Side-chain changes in a minibinder against a fructose PTS subunit

The target is the fructose PTS transporter subunit IIA from Faecalicoccus.

Target sequence: MEIGRMLCIENIYLKEKLNTKDEVLHFIGEVLWANKYIDDKEKVYEGYIARESEGTTGFGDSFAIPHCKSSAIHEAAIVVITLNRGIEWQAMDGKPVDFVIALAIPEALSGTLHLELLGKLASNLMEESFTEGLRNAKNKEELFKVLKVAIEEEEL

Starting binder sequence: SKYTKMLNFFRILFQEFVNDITEEKLKILEKEIYDVIRKWSQKEIDEMEEVIKSELNKALNDPSATPDEILMLKTFLMLHQKVKKKLQQ

Modelled complex:
């Protein structure tokens, strides 16, 4: 399992001035394209939109975990975006979202890999120590460390 | 509350399966529940079961509840009870 390769510090964007969910999802596509994870930005954006239409990815406590499995994605990636102000995400707790952890999953990977990653992220989002760790990070290097430890932690 | 967050946890994972539930996918969901609640006290595990039952009963009596929400809650209850039994062994 190459979970550690999914998270790169270059995929962390802090205090972005994006105003809508659509803008955030497009920005995710731009990051993935610029960093050579994908070759079709529109197909990947449509994948994120299709998943959002099935049910919100706004987990609660102002976190969202948009995710997409697509043949246009060549390598699994995590993109982290924090926002200057909360935006509407139709989150499960009704709060605006200002912390986005996006998953991009190649279609060719095991049908269960994204579920394992999504489960790991969602379970950590239930823990105050993890969410406070992310929000108290002073820079993307600290945020990277918090997230990497949580993602690479083995569940017994 | 941790129980509300646990509901949200299961909802987001279940949405990935709702159109194609298989035995393999149910085993993955079961493992995800196990990995979370094995760290909980027996009281918390029992209280979570009662929360799921209460939410299911509300959904069954709510005309606006979708079939997918009801299926999610039924699946969650079944898997939670299965994990609870495993942890007692």
């Amino acid at each position: 399992m190459e979970i550690g390769r999914m998270l790169c510090i270059e995929n962390i964007y802090l205090k972005e001035k994006l105003n809508t969910k659509d803008e955030v999802l497009h920005f995710i596509g731009e990051v993935l394209w610029a960093n050579k994870y994908i070759d079709d930005k529109e197909k990947v954006y449509e994948g994120y939109i299709a998943r959002e239409s099935e049910g919100t990815t706004g987990f609660g406590d102002s976190f969202a975990i948009p995710h997409c499995k697509s043949s246009a994605i060549h390598e699994a990636a995590i993109v982290v975006i924090t926002l200057n102000r909360g935006i509407e995400w139709q989150a499960m707790d009704g709060k605006p979202v200002d912390f986005v952890i996006a998953l991009a999953i190649p279609e060719a990977l095991s049908g269960t890999l994204h579920l394992e990653l999504l489960g790991k992220l969602a379970s950590n989002l239930m823990e105050e120590s993890f969410t406070e760790g992310l929000r108290n990070a002073k820079n993307k290097e600290e945020l990277f460390k918090v997230l990497k430890v949580a993602i690479e932690e083995e569940e017994l | 509350s941790k129980y509300t967050k646990m509901l949200n946890f299961f909802r987001i994972l279940f949405q990935e399966f709702v159109n194609d539930i298989t035995e393999e996918k149910l085993k993955i969901l079961e493992k995800e529940i196990y990995d979370v609640i094995r760290k909980w006290s027996q009281k918390e595990i029992d209280e979570m079961e009662e929360v799921i039952k209460s939410e299911l009963n509300k959904a069954l009596n709510d005309p606006s509840a979708t079939p997918d929400e009801i299926l999610m809650l039924k699946t969650f209850l079944m898997l939670h009870q299965k994990v609870k039994k495993k942890l007692q062994q």

All structures here are computer models, and the effects on binding are predicted from them rather than measured.

Mutant 1. With M6Y, in the binder's first helix, computed binding goes up. Met6 rests against target Met126, whereas the tyrosine only grazes it, and binder Phe9 and Arg38 lose their packing on target Gly119 and Leu156, respectively. These contacts do not explain the gain. This mutant becomes the parent sequence, the design that further changes are made on and compared with.

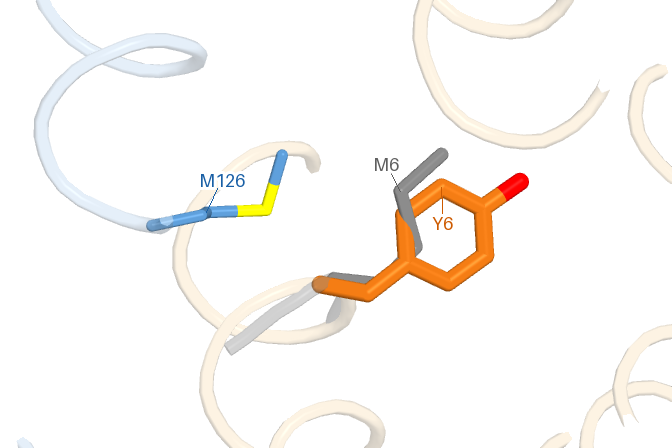
M6Y beside target Met126, with the old side chain in gray, the new one in orange and the target in blue. Here and below, any dashes link polar atoms that lie close in one sampled model; the text goes by what most predictions agree on, which may be fewer bonds.

Mutant 2. L13K is predicted to be harmful. Leu13, in the first helix, lies against target Leu118 and Gly119. Lysine keeps the Leu118 contact and hydrogen-bonds to the backbone of target Leu115, but that probably does not repay the cost of placing a charge among nonpolar side chains. Leucine stays.

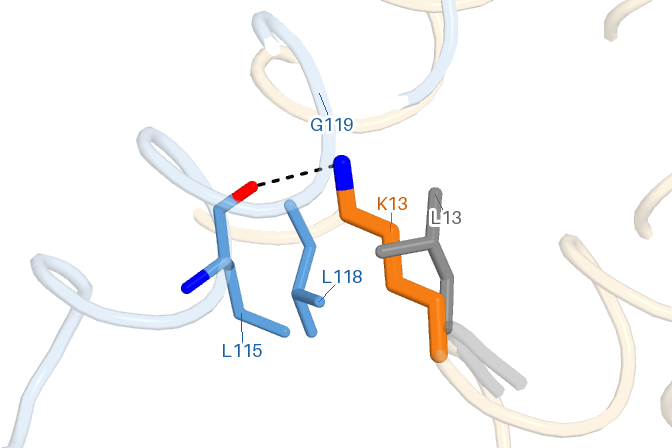
L13K with target Leu115, Leu118 and Gly119.

Mutant 3. F9L reduces predicted binding and is set aside. Both side chains reach from the first helix to target Ala122, Ser123 and Met126. Since the partners are the same, the difference may lie in how fully the larger ring covers them.

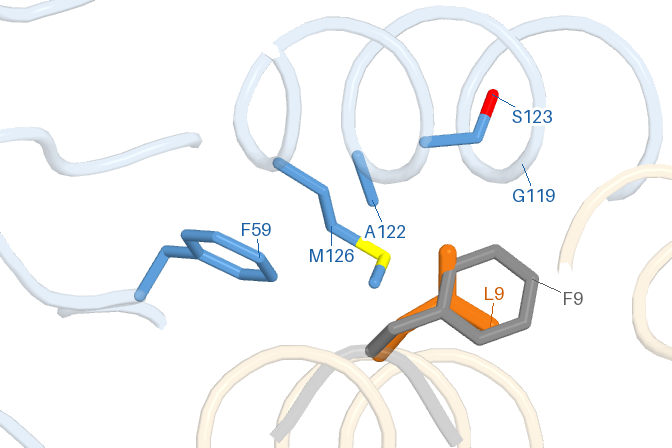
F9L among target Phe59, Gly119, Ala122, Ser123 and Met126.

Mutant 4. The combination of E24R, K25Q and V36L, all in the second helix, is inferior by the score. Arg24 skims target Thr112 as glutamate does, Gln25 gives up a faint contact with target Leu115, and Leu36 sits on target Met126 like the valine. Binder Gln15 also rearranges its contacts around target Arg51. No single change can be blamed, and none is kept.

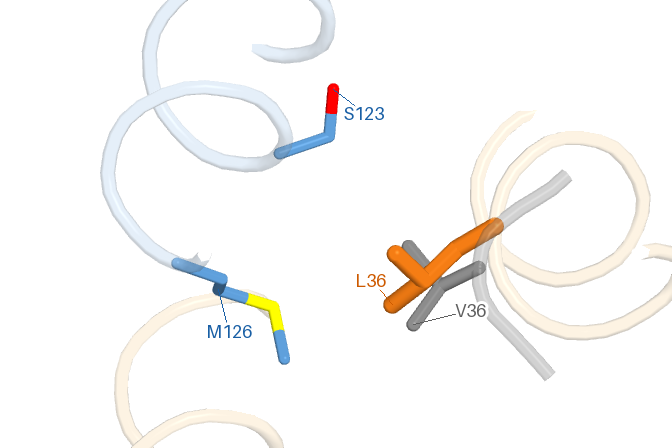
V36L with target Ser123 and Met126.

Mutant 5. When E16F, E24R and D35E are made together, computed binding goes down sharply. In the parent sequence, first-helix Glu16 forms a salt bridge with target Arg51 and hydrogen bonds with target His67 and His114. Phenylalanine touches the histidines but makes none of these bonds. Arg24 settles against target Thr112, and Glu35 eases away from the like-charged target Glu155. The lost polar network is the likeliest cause, though this mutant does not isolate it.

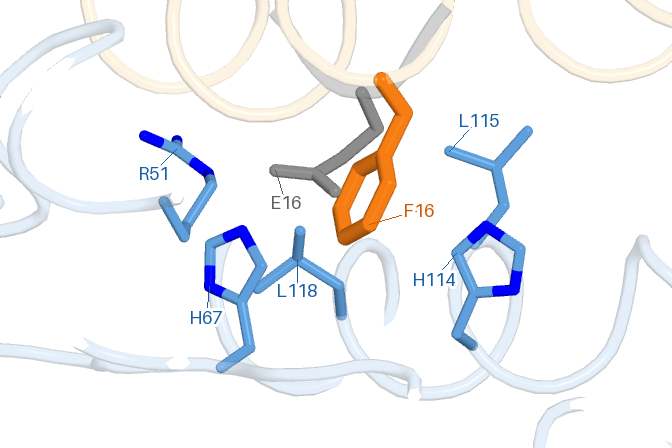
E16F with target Arg51, His67, His114, Leu115 and Leu118.

Mutant 6. I12A makes the modelled interface deteriorate greatly. Ile12 extends from the first helix to target Thr57, Ile65 and Met92, while alanine only brushes target Leu118. Binder Gln15 also loses its packing on target Arg51 and Glu54. A lone methyl group probably leaves a gap where the branched side chain buries nonpolar surface.

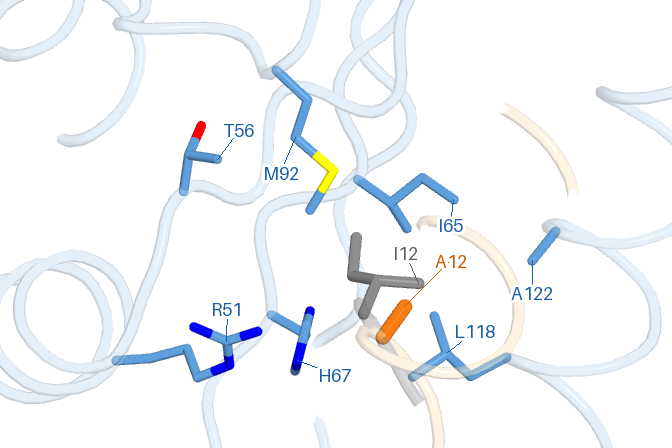
I12A with target residues including Arg51, Ile65, Met92 and Leu118.

Mutant 7. Together, E16L, Y34F and K39G are predicted to be very harmful. Leu16 lies against target His114, Leu115 and Leu118 but cannot supply glutamate's salt bridge or hydrogen bonds. In the second helix, position 34 has no lasting target contact either way, and Gly39 loses only a light touch on target Glu155. Suspicion again falls on position 16, although glycine could also destabilize the helix.

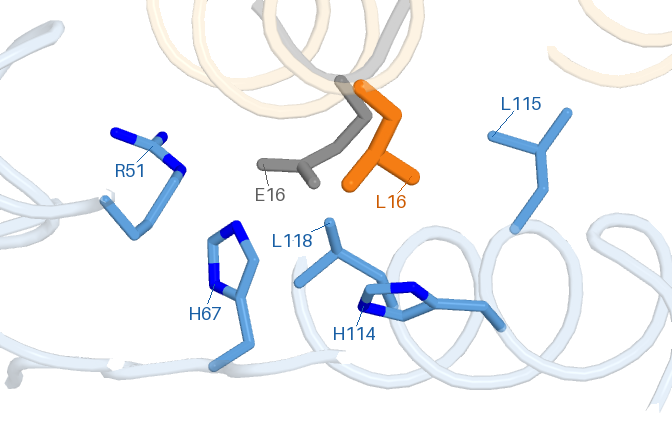
E16L with target Arg51, His67, His114, Leu115 and Leu118.

Mutant 8. R38Y leaves predicted binding essentially unchanged. Second-helix Arg38 forms a salt bridge with target Glu155, which tyrosine hardly reaches. That bridge seems to be worth little, as is common when water competes for the charges. The parent sequence keeps arginine.

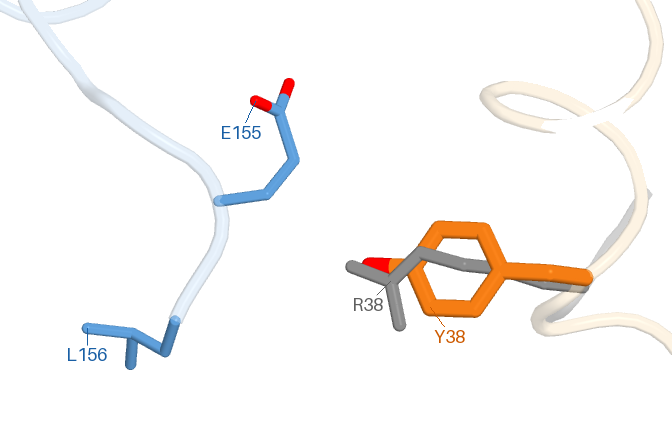
R38Y near target Glu155 and Leu156.

Mutant 9. With E16Y alone, computed binding goes down. The ring lies against target His67, His114 and Leu118, but the salt bridge to target Arg51 and the hydrogen bonds to the histidines are gone. With no accompanying change to confuse matters, this suggests that bulk cannot substitute for a carboxylate here.

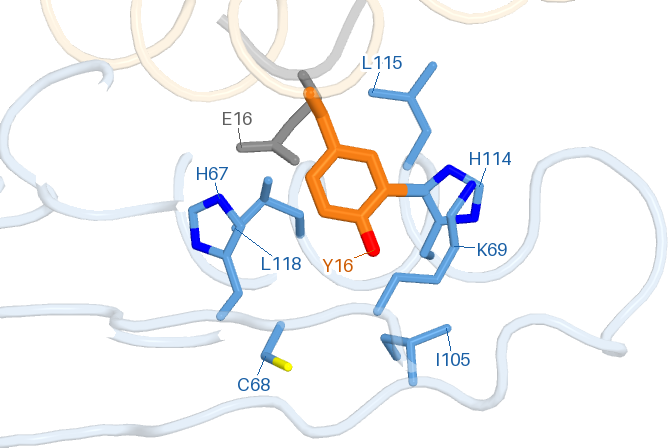
E16Y with target residues including His67, His114, Leu115 and Leu118.

Mutant 10. N8S is predicted to be harmless, but brings no gain and is not adopted. Serine preserves this first-helix position's hydrogen bond to the backbone of target Phe59. It loses contact with target Met92, while binder Thr4 picks up target Met92 and Asp93, which may compensate.

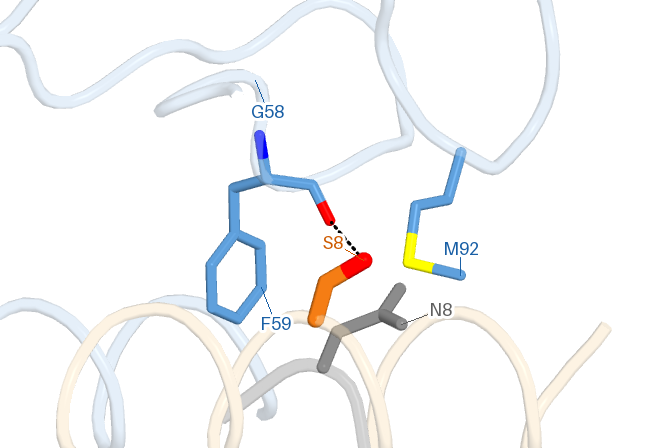
N8S with target Gly58, Phe59 and Met92.

Mutant 11. After E32G, the modelled interface deteriorates. Glu32 leans from the second helix onto target Gly119, and glycine has no side chain to hold that contact. Both the lost packing and glycine's poor helix propensity could contribute.

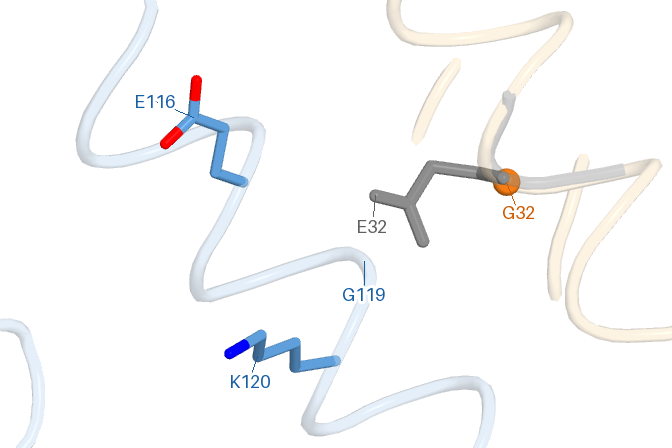
E32G opposite target Glu116, Gly119 and Lys120.

Mutant 12. F9Q is far inferior by the score. Glutamine still meets target Ala122 and Met126 and adds a hydrogen bond to target Ser123. The loss exceeds that with leucine, suggesting that nonpolar cover matters more on this patch than an extra polar bond.

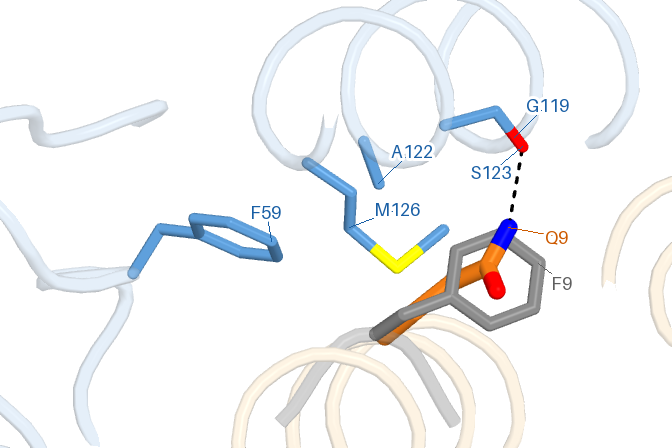
F9Q among target Phe59, Gly119, Ala122, Ser123 and Met126.

Mutant 13. With I28H, computed binding stays about level. Second-helix Ile28 contacts target Thr112 and Leu115, and histidine retains only the latter. The position appears tolerant, but the parent sequence keeps isoleucine.

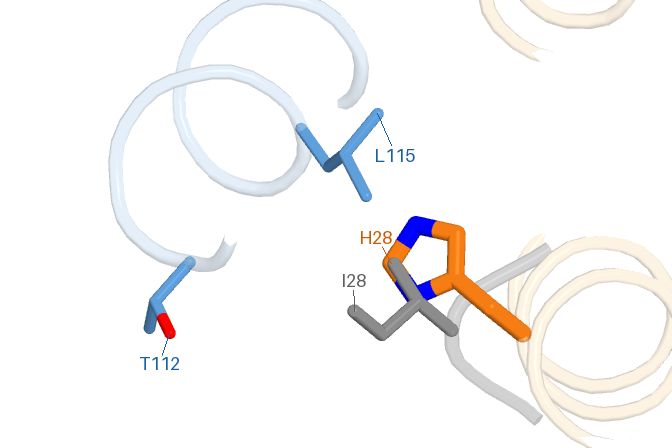
I28H with target Thr112 and Leu115.

Mutant 14. Y6R reduces predicted binding. Arginine presses more closely on target Met126 than tyrosine does, while binder Phe9 trades target Ser123 for Ile65 and binder Leu13 loses target Gly119. Closer contact with Met126 is apparently not what makes a residue favorable here.

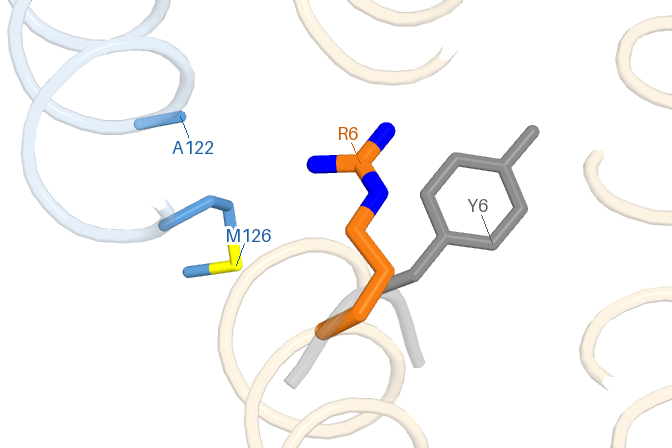
Y6R beside target Ala122 and Met126.

Mutant 15. Y6F is predicted to be harmful, although it removes only a hydroxyl group. Phenylalanine, like methionine and arginine, sits against target Met126, yet all rank below the tyrosine that merely grazes it. The hydroxyl seems to matter, but the contacts do not show why.

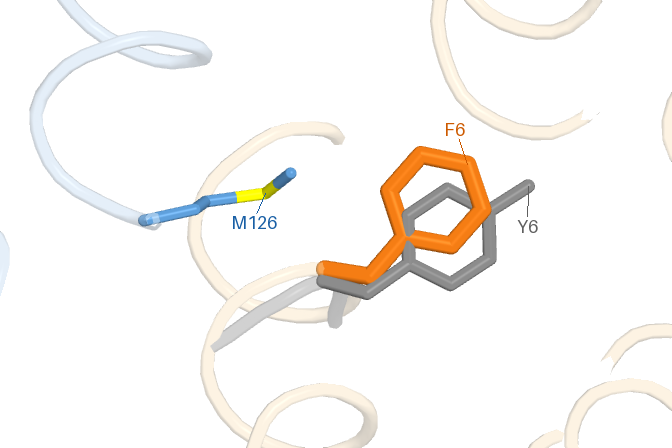
Y6F beside target Met126.

Mutant 16. Y34E makes little difference to computed binding and is not carried forward. Neither side chain at this second-helix position engages the target consistently, which probably explains why a charge can replace a ring.

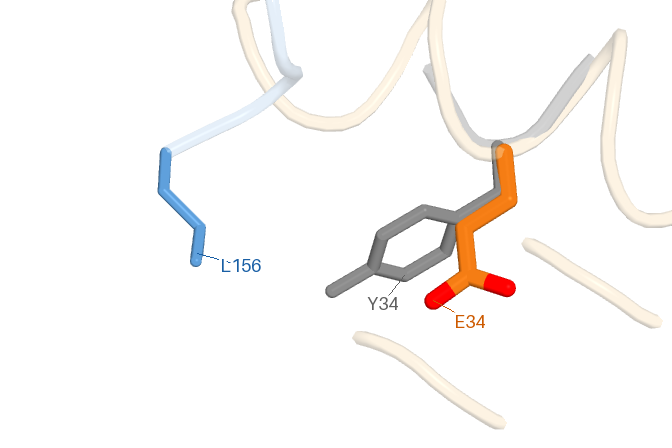
Y34E with target Leu156.

Mutant 17. With E32F, the modelled interface improves. Where glutamate touches target Gly119, the ring lies on Ala122 and Ser123, a turn further along the same target helix. Binder Phe9 shifts from target Ser123 to Ile65, and binder Lys5 gains contact with target Phe59 and a hydrogen bond to the backbone of target Leu125. The ring plausibly extends the interface's nonpolar core. This mutant becomes the parent sequence.

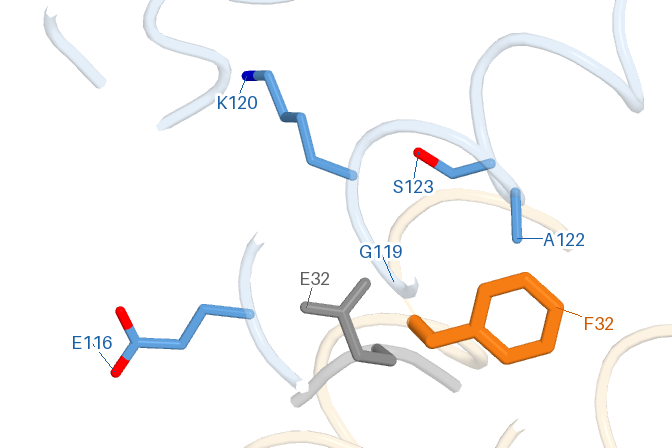
E32F with target Glu116, Gly119, Lys120, Ala122 and Ser123.

Mutant 18. N8Y, F9L and F17V, all in the first helix, are together predicted to be helpful, and all are kept. Tyr8 retains contact with target Phe59 and Met92, reaches target Asp93, and hydrogen-bonds to the backbone of Met92 instead of Phe59. Leu9 holds target Phe59, Ala122 and Met126 but loses Ile65 and Leu125. Val17 touches target Leu115 as phenylalanine does, and binder Leu13 gains target Ala122. Tyrosine's wider reach may help, but no change can be credited alone. F9L lowers computed binding in mutant 3, so here its cost is either outweighed or altered by the new surroundings.

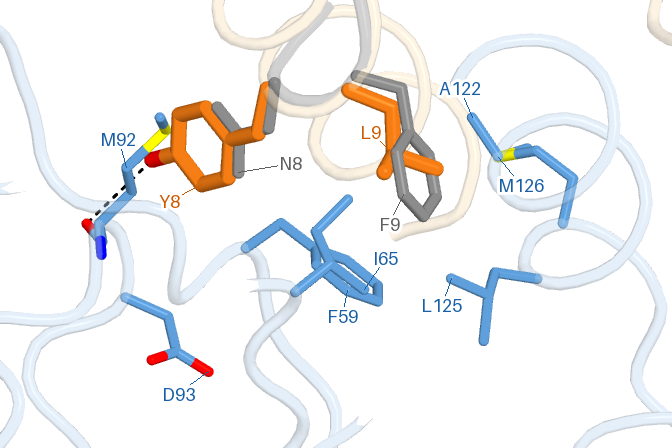
F9L and N8Y with target Phe59, Ile65, Met92, Asp93, Ala122, Leu125 and Met126.

The best design overall is mutant 18, which carries M6Y, N8Y, F9L, F17V and E32F. It is far superior to the start by the score, and its interface is predicted with confidence.

Final binder sequence: SKYTKYLYLFRILFQEVVNDITEEKLKILEKFIYDVIRKWSQKEIDEMEEVIKSELNKALNDPSATPDEILMLKTFLMLHQKVKKKLQQ

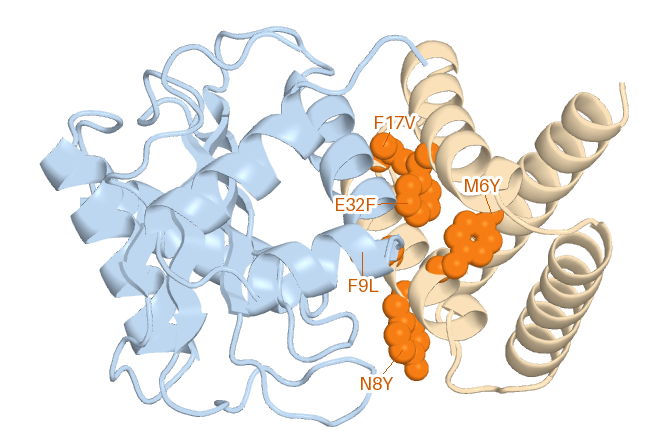
The final complex, with the target in pale blue, the binder in pale orange and side chains that differ from the start as orange spheres.

Against this target, the predictions favor an interface carried mainly by the binder's first helix, with a polar anchor beside a nonpolar core. The anchor is Glu16, facing target Arg51, His67 and His114; every mutant that replaces it has reduced predicted binding. The core calls for a substantial hydrophobic side chain at position 12, such as isoleucine against target Thr57, Ile65 and Met92, along with leucine at 13 against target Leu118. Position 9, over target Ala122 and Met126, is best kept nonpolar: phenylalanine is preferred in the direct comparison, though leucine serves in the final combination.

Around this core, the predictions favor tyrosine at binder position 6, phenylalanine at 32, and Tyr8 with Leu9 and Val17 as a set. Positions 28, 34 and 38 tolerate the single changes tried. The changes to avoid are hydrophobic or aromatic replacements for Glu16, a very small side chain at 12, a polar one at 9, a positive charge at 13 and glycine at 32.